# Nanobody design against PqqD

The target is coenzyme PQQ synthesis protein D (PqqD) from Desulfocapsa sulfexigens.

Target sequence: MIIKTQVYKLSKDVLRQEIDGETVLLDMKSENYFGLNDVGSHVLEMLQDGSNLDSLVSHLLSIYEIGKQQLEIDITELLQQLLDAGLISPS

Starting nanobody (numbered sequentially along the chain): QVQLQESGGGVVGPGGSLRLACAFSGRIFSILAIAWFRQTPGEERDFVAAISWSGGRTSYGDFVEGRFTITRDNAKNTVNLQMNFLKPEDTADYYCAARAGGFNPDEYQYWGQGTQVTVSS

Co-folded model of the target and the binder:
Amino acid sequence: MIIKTQVYKLSKDVLRQEIDGETVLLDMKSENYFGLNDVGSHVLEMLQDGSNLDSLVSHLLSIYEIGKQQLEIDITELLQQLLDAGLISPS
Amino acid sequence: QVQLQESGGGVVGPGGSLRLACAFSGRIFSILAIAWFRQTPGEERDFVAAISWSGGRTSYGDFVEGRFTITRDNAKNTVNLQMNFLKPEDTADYYCAARAGGFNPDEYQYWGQGTQVTVSS
């Protein structure tokens, strides 16, 4: 469950690569990979040093023309998928 | 989730043109690519064309031979397939599909219901 003020950070056992213009996270343990578009890549950059949902939303609102509620929903879903996969962890 | 709906299919004579549209909706920030596939009864789906979300890169199946053009219209949330110089061999059900971010990002996970294209003299 994603908490708005909880800081999350990209796990150190995760590799990030750009393949054919798409960003891919590789989980070294399972050998599964998780694909992201350019918006997801911005989220990953912030998660590298640690970030919470509120900070991610504030930053992306400054870049993309999207409603705040919809952006919060979309980023929460992304963070939950990453957390469930062990690609991010609470910090 | 991503939802896809095709339109624009129909009947044309050889050498004719059709323009297919794929309307997409849902959480589009996760889309990696939109593609068209086609299928005739008893055969596997054939790749027709794809357009990447981030780079606008396009690719085409060999049988296209420069006759089709895939484009994205951001204002309408659609991906279009302009088909020119149509041949009887192009007769098939045409499907729009999306690759979305997440696990198994190389697979097309979302599919429309299809639109029939028939080329007959």

All structures and binding effects here are computed predictions, not experimental results.

## L32S and R99K

With L32S and R99K set against the starting design, the predicted advantage goes to the start. The binder's Leu32, in CDR1, rests against target Glu22, Gly35, Leu36 and Asn37, while Arg99, in CDR3, forms a salt bridge with Glu22. The candidate has no reliable binding pose. Serine gives up most of leucine's nonpolar surface, and lysine keeps the charge with a different reach, so either could be responsible.

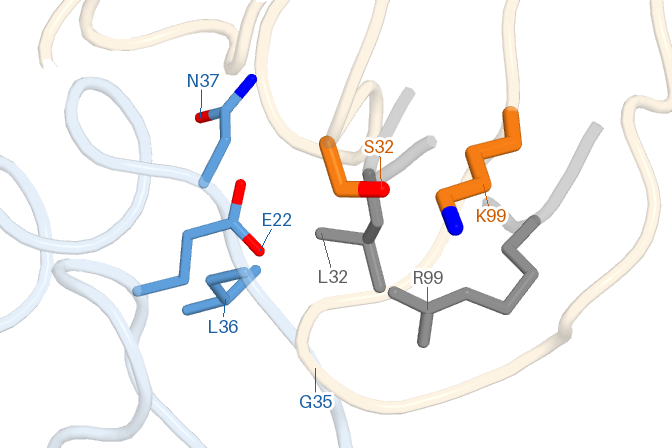
L32S and R99K near target Glu22, Gly35, Leu36 and Asn37, with old side chains gray, new ones orange and target residues blue. Throughout, dashed lines are the polar contacts of just the one model drawn; the text counts only contacts that most of the models share.

## F29Y and S54K

For F29Y with S54K, the predicted call is better. In CDR1, Phe29 lies against target Val39 and Asp74, and its backbone hydrogen-bonds to Asn37. Tyr29 keeps that bond, lies against Asp74 and Leu78, and adds a hydrogen bond to Gln81, which suits a ring with a polar tip.

In CDR2, Ser54 has no lasting contact, whereas Lys54 reaches target Gly21 and Asp38, where a positive charge should be welcome. The binder's Ile28 also gains contact with Val39 and a backbone bond to Asp74. The credit can't be divided here, and both changes carry forward.

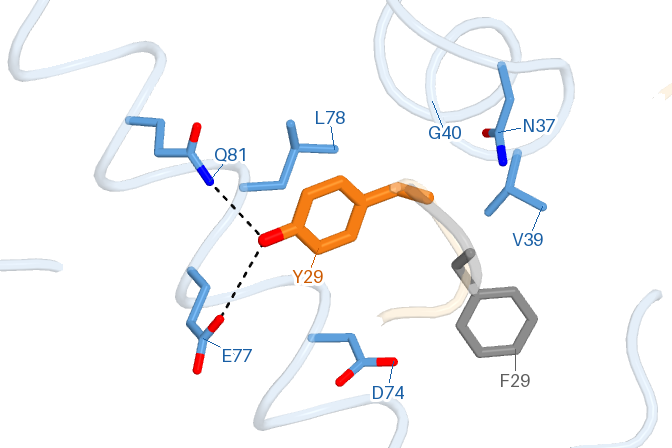
F29Y among target Asn37, Val39, Asp74, Leu78 and Gln81.

## Y29H and W53L

Y29H with W53L is predicted to weaken binding greatly, and the candidate is dropped. Histidine is shorter than tyrosine and may not span target Leu78 and Gln81. In CDR2, leucine replaces the broad tryptophan ring that covers target Asn37. No dependable pose emerges, so the damage can't be assigned to either change.

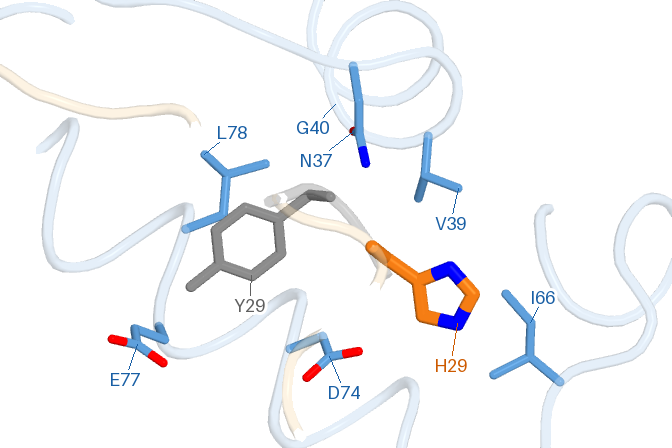
Y29H near target Asn37, Asp74, Glu77 and Leu78.

## I28P

I28P loses to the best design so far in predicted binding. Ile28, in CDR1, nestles against target Val39, Ile66 and Asp74, while its backbone hydrogen-bonds to Asn37 and Asp74. Proline has no backbone NH to donate and restricts the loop's shape, which could explain why the candidate can't be placed with confidence.

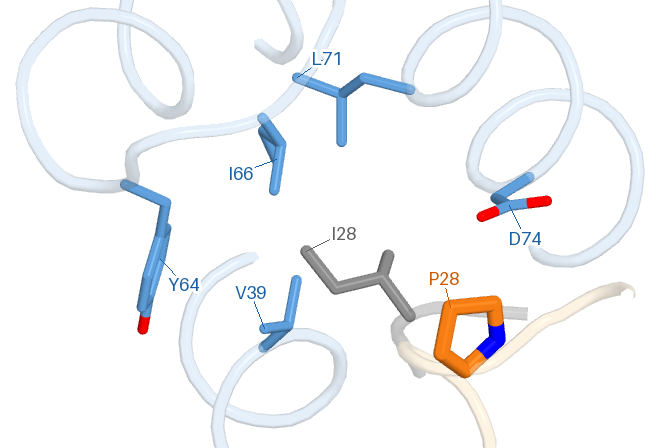
I28P beside target Val39, Ile66, Leu71 and Asp74.

## N104R

The predicted call on N104R is no real difference, so Asn104 stays. This CDR3 residue only grazes target Tyr33, and arginine finds no stable partner. Elsewhere, the binder's Arg27 trades its Asp74 salt bridge and its packing against Asp74 and Glu77 for a backbone bond to Asp74, and Tyr29 gains a backbone bond with target Gly40. Extra positive charge seems to offer little without an acid in reach.

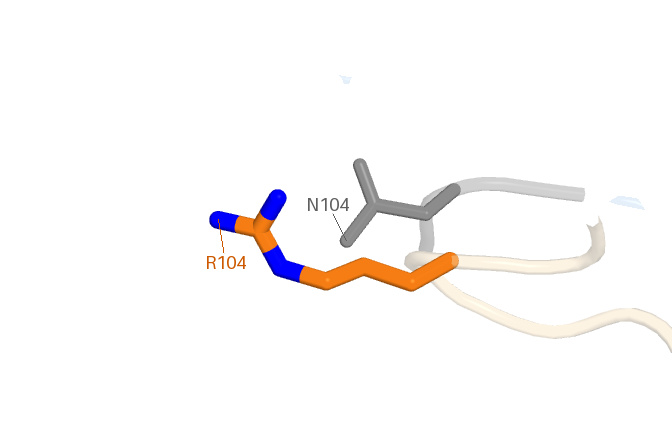
N104R, with no target residue close enough to be drawn.

## G102V

G102V weakens predicted binding and is not kept. Gly102, in CDR3, makes a backbone-to-backbone hydrogen bond with Gly35 on a target strand. Valine loses it and merely brushes Phe34 and Gly35, and the binder's Arg27 again gives up its Asp74 salt bridge for a backbone bond. Having no side chain probably lets glycine bring the loop close to the target.

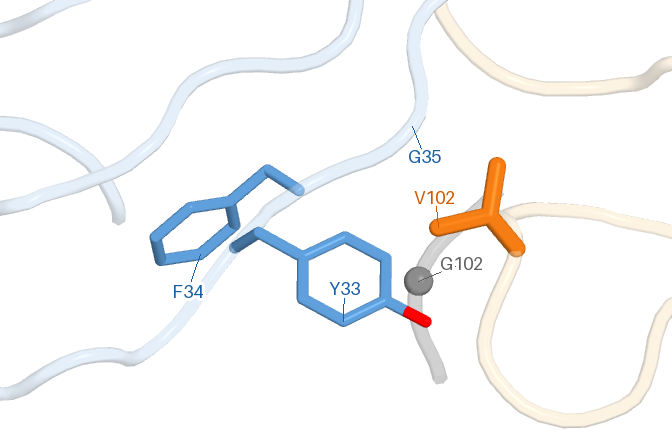
G102V near target Tyr33, Phe34 and Gly35, with the old binder laid onto the new pose.

## Y29R and I31Y

Comparing Y29R plus I31Y with the best design so far, the predicted advantage lies heavily with the existing design. Arginine replaces the flat ring against target Asp74 and Leu78 with a flexible, charged chain. Tyrosine adds bulk at position 31, whose backbone bonds to target Asn37. Either CDR1 change might disturb the loop, and the candidate has no trustworthy pose to show which.

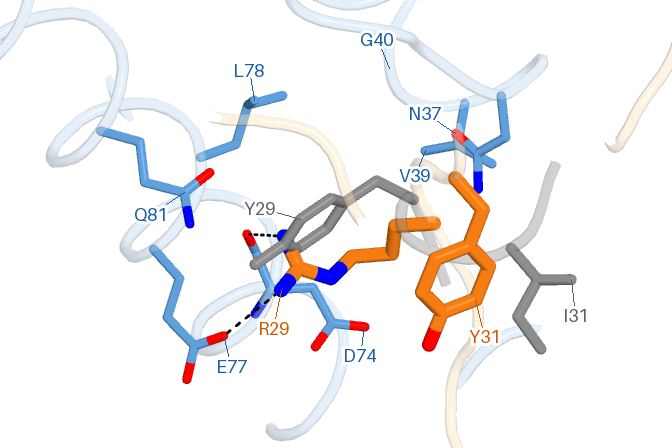
Y29R and I31Y near target Asn37, Asp74, Leu78 and Gln81.

## R57P

R57P gets a predicted call of about the same, and Arg57 is retained. The arginine, in CDR2, leans on Asp20 in a target loop, while proline scarcely reaches it. Losing both the charge and most of the contact costs nothing evident, which suggests that this position is peripheral.

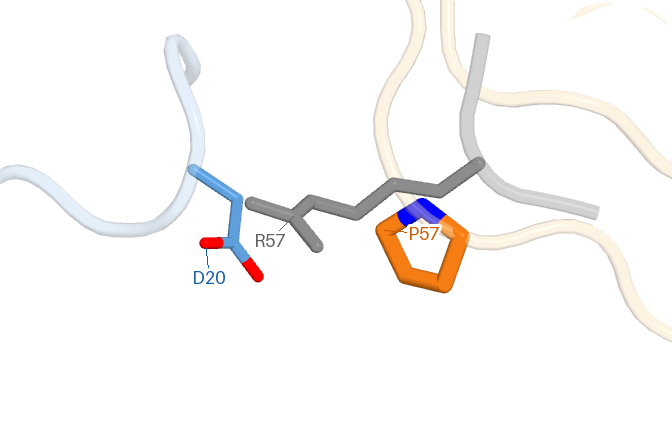
R57P beside target Asp20.

## G102F

G102F is predicted to weaken binding, so glycine stays. A large ring now occupies the CDR3 position whose backbone pairs with target Gly35, and no convincing pose is found. Taken with the valine result, this suggests that the site needs glycine's small size or flexibility more than added hydrophobic surface.

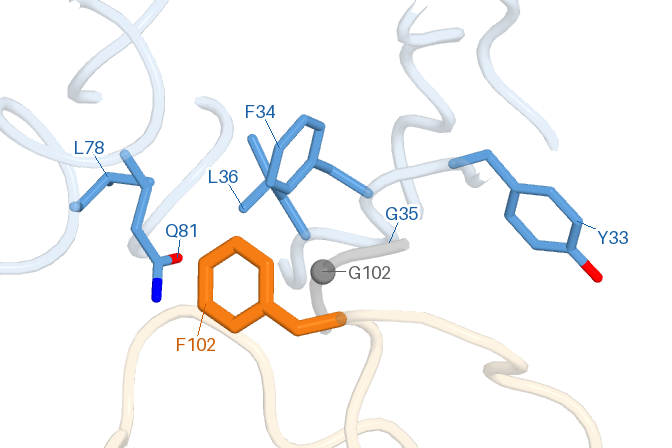
G102F near target Tyr33, Phe34, Gly35 and Leu36.

## I28L

Between I28L and the best design so far, predicted binding favors keeping isoleucine. Leu28 preserves the backbone bonds to target Asn37 and Asp74 and still touches Ile66, but it no longer packs against Val39 or Asp74. Isoleucine branches closer to the backbone and seems to fill this spot better. The binder's Arg27 also loses its Asp74 salt bridge, though that happened with N104R at no apparent cost.

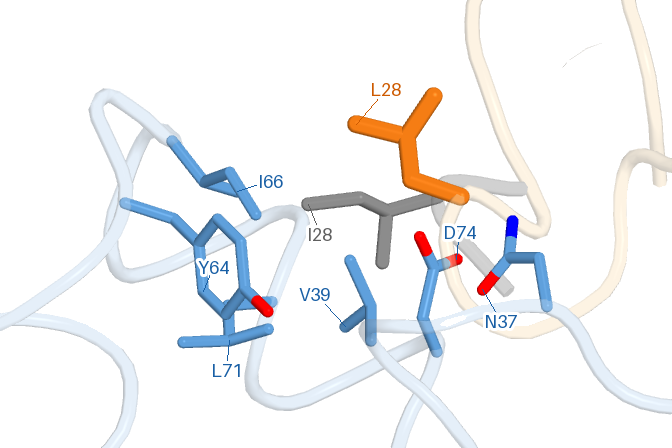
I28L among target Asn37, Val39, Ile66 and Asp74.

## R27Y and Y29G

For R27Y with Y29G, the predicted call is worse, and neither is kept. Arg27, in CDR1, forms salt bridges with Asp74 and Glu77 on a target helix, which neutral tyrosine cannot do. Glycine at 29 removes the ring against Leu78 and the bond to Gln81. Both plausibly weaken the hold on this helix, but the pose is too uncertain to separate them.

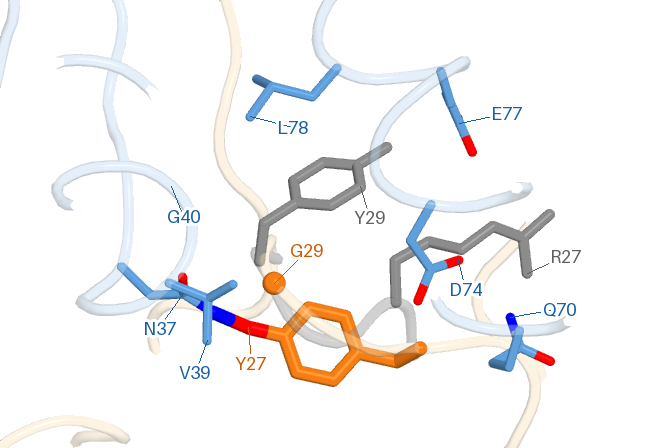
R27Y and Y29G near target Asp74, Glu77 and Leu78.

## F103D

F103D sharply weakens predicted binding and is discarded. Phe103, in CDR3, sits against target Asn32, Tyr33, Phe34 and Ala85, and with aspartate the model finds no credible pose. A negative charge may be poorly tolerated beside this largely nonpolar patch, especially with target Asp20 and Glu22 in the vicinity.

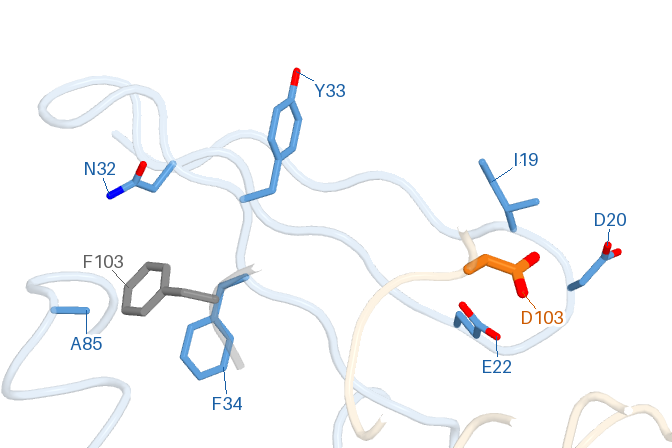
F103D near target Asp20, Glu22, Tyr33 and Phe34, with the variant laid onto the earlier design's pose.

## F103V

Against the best design so far, F103V has the predicted advantage and carries forward. Valine gives up phenylalanine's contacts and makes no lasting ones of its own. The pose shifts: the binder's Tyr29 gains contact with target Leu36 and Trp53 with Val39, while Arg27 loses its Asp74 salt bridge and its packing against Asp74 and Glu77.

The local contacts don't explain the gain, though a smaller neutral residue may let the other loops settle better. Since the ring is dispensable, aspartate's trouble more likely came from its charge.

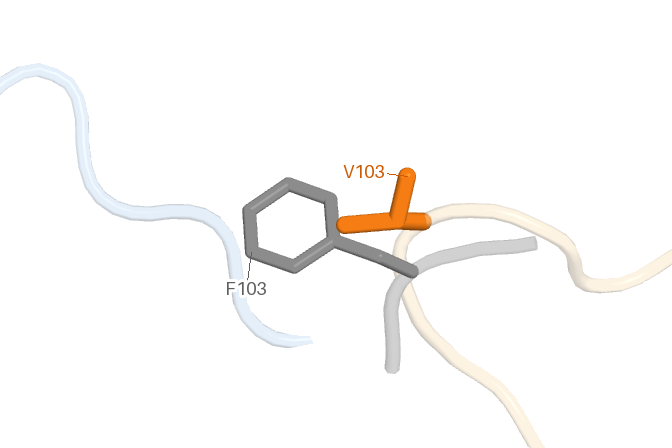
F103V, with the old binder laid onto the new pose and no target residue close enough to be drawn.

## P105R

The predicted call on P105R is better, and it joins the best design so far. In the shifted pose, Pro105 in CDR3 only skims target Glu22. Arginine lies along Glu22, forms a salt bridge with it and hydrogen-bonds to the backbone of Asp20. Unlike arginine at 104, this long, positive side chain has an acidic partner within reach, which probably accounts for the gain.

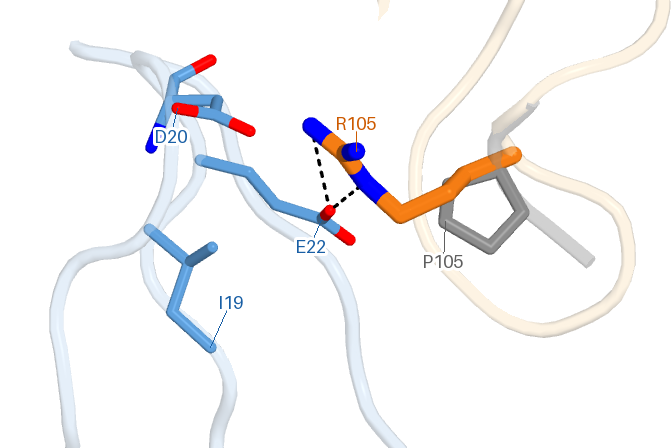
P105R beside target Ile19, Asp20 and Glu22.

## S30L and G102D

S30L with G102D is predicted to weaken binding severely, and both are left behind. Ser30, in CDR1, lightly touches target Gly35, Leu36 and Asn37, where leucine may be too bulky. The backbone of Gly102 now bonds to target Glu22, so aspartate would put one acid beside another. No reliable pose remains. Earlier results cast suspicion on position 102, but S30L is untested alone.

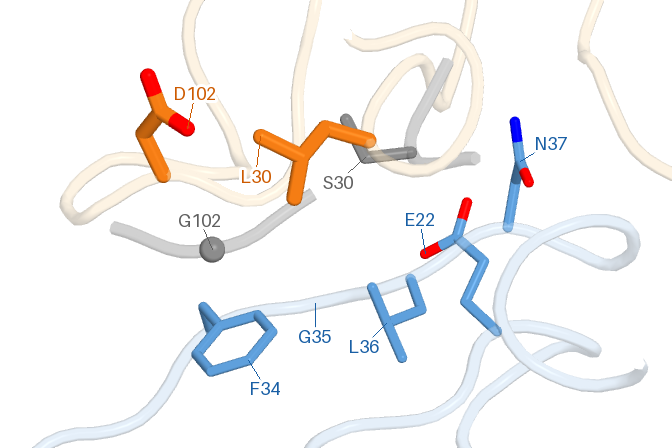
S30L and G102D near target Glu22, Gly35, Leu36 and Asn37.

## Y29F and R105P

With Y29F and R105P set against the best design so far, the existing design holds a large predicted advantage. Both changes restore starting residues. Phenylalanine lacks the hydroxyl of Tyr29, which now hydrogen-bonds to target Glu77 and Gln81, and proline removes Arg105's links to Glu22 and Asp20. The candidate has no well-defined pose, and either loss could contribute.

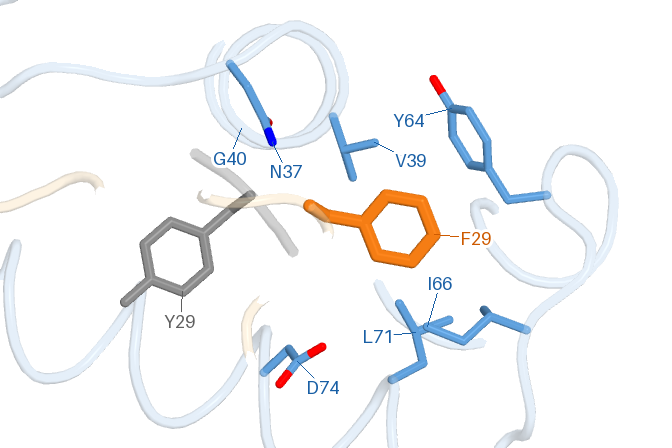
Y29F near target Asn37, Val39, Gly40 and Asp74.

## Y29F

For Y29F alone, the predicted call is far worse, so tyrosine stays. Even with Arg105 present, removing just the hydroxyl leaves no dependable pose. Phenylalanine could still offer a ring to target Asp74 and Leu78, so the hydrogen bonds to Glu77 and Gln81 are the likely difference. The starting design does find a pose with Phe29, so this dependence may be tied to the other changes and the shifted pose.

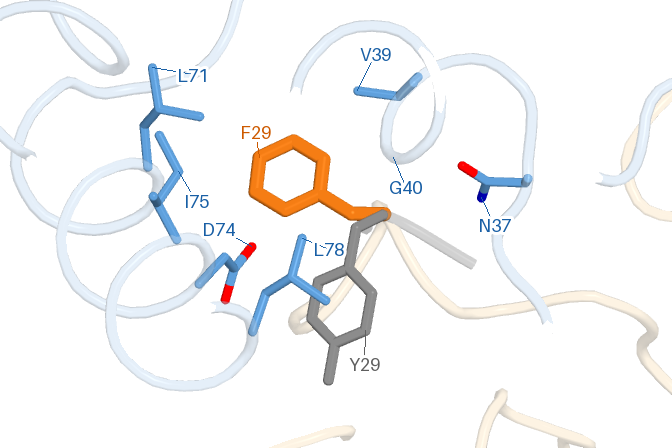
Y29F near target Asn37, Val39, Asp74 and Leu78.

## The resulting design

The best design overall carries F29Y, S54K, F103V and P105R. It is predicted to bind far better than the start, with moderate confidence in the modelled interface.

Its sequence: QVQLQESGGGVVGPGGSLRLACAFSGRIYSILAIAWFRQTPGEERDFVAAISWKGGRTSYGDFVEGRFTITRDNAKNTVNLQMNFLKPEDTADYYCAARAGGVNRDEYQYWGQGTQVTVSS

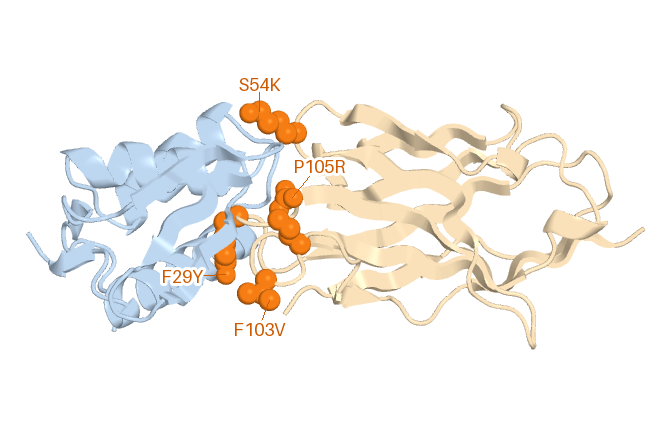
The whole final complex, with the target pale blue, the binder pale orange and side chains that differ from the start as orange spheres.

## What PqqD wants from a binder

The predictions favor a CDR1 anchored through its backbone: binder residues 28, 29 and 31 hydrogen-bond to target Asn37, and 27 and 28 to Asp74. Position 29 does best as tyrosine, with its ring against Asp74 and Leu78 and hydrogen bonds to Glu77 and Gln81. Position 28 prefers isoleucine to leucine or proline.

At the target's acidic Asp20 and Glu22, the predictions favor arginine at binder position 105 and glycine at 102. Position 103 does best with valine, which is small and neutral.

The binder's Trp53 covers target Asn37 and Val39 and hydrogen-bonds to Asp38, Leu32 touches Glu22, and framework Asn74 touches Glu65. Keeping these is reasonable, although none is tested alone. The separate value of Lys54 is also unknown, and the changes tried at 57 and 104 make little difference.

The predictions argue against removing the Tyr29 hydroxyl, adding a side chain at 102, or putting a negative charge at 103. Added positive charge appears most useful where it can reach a specific target acid.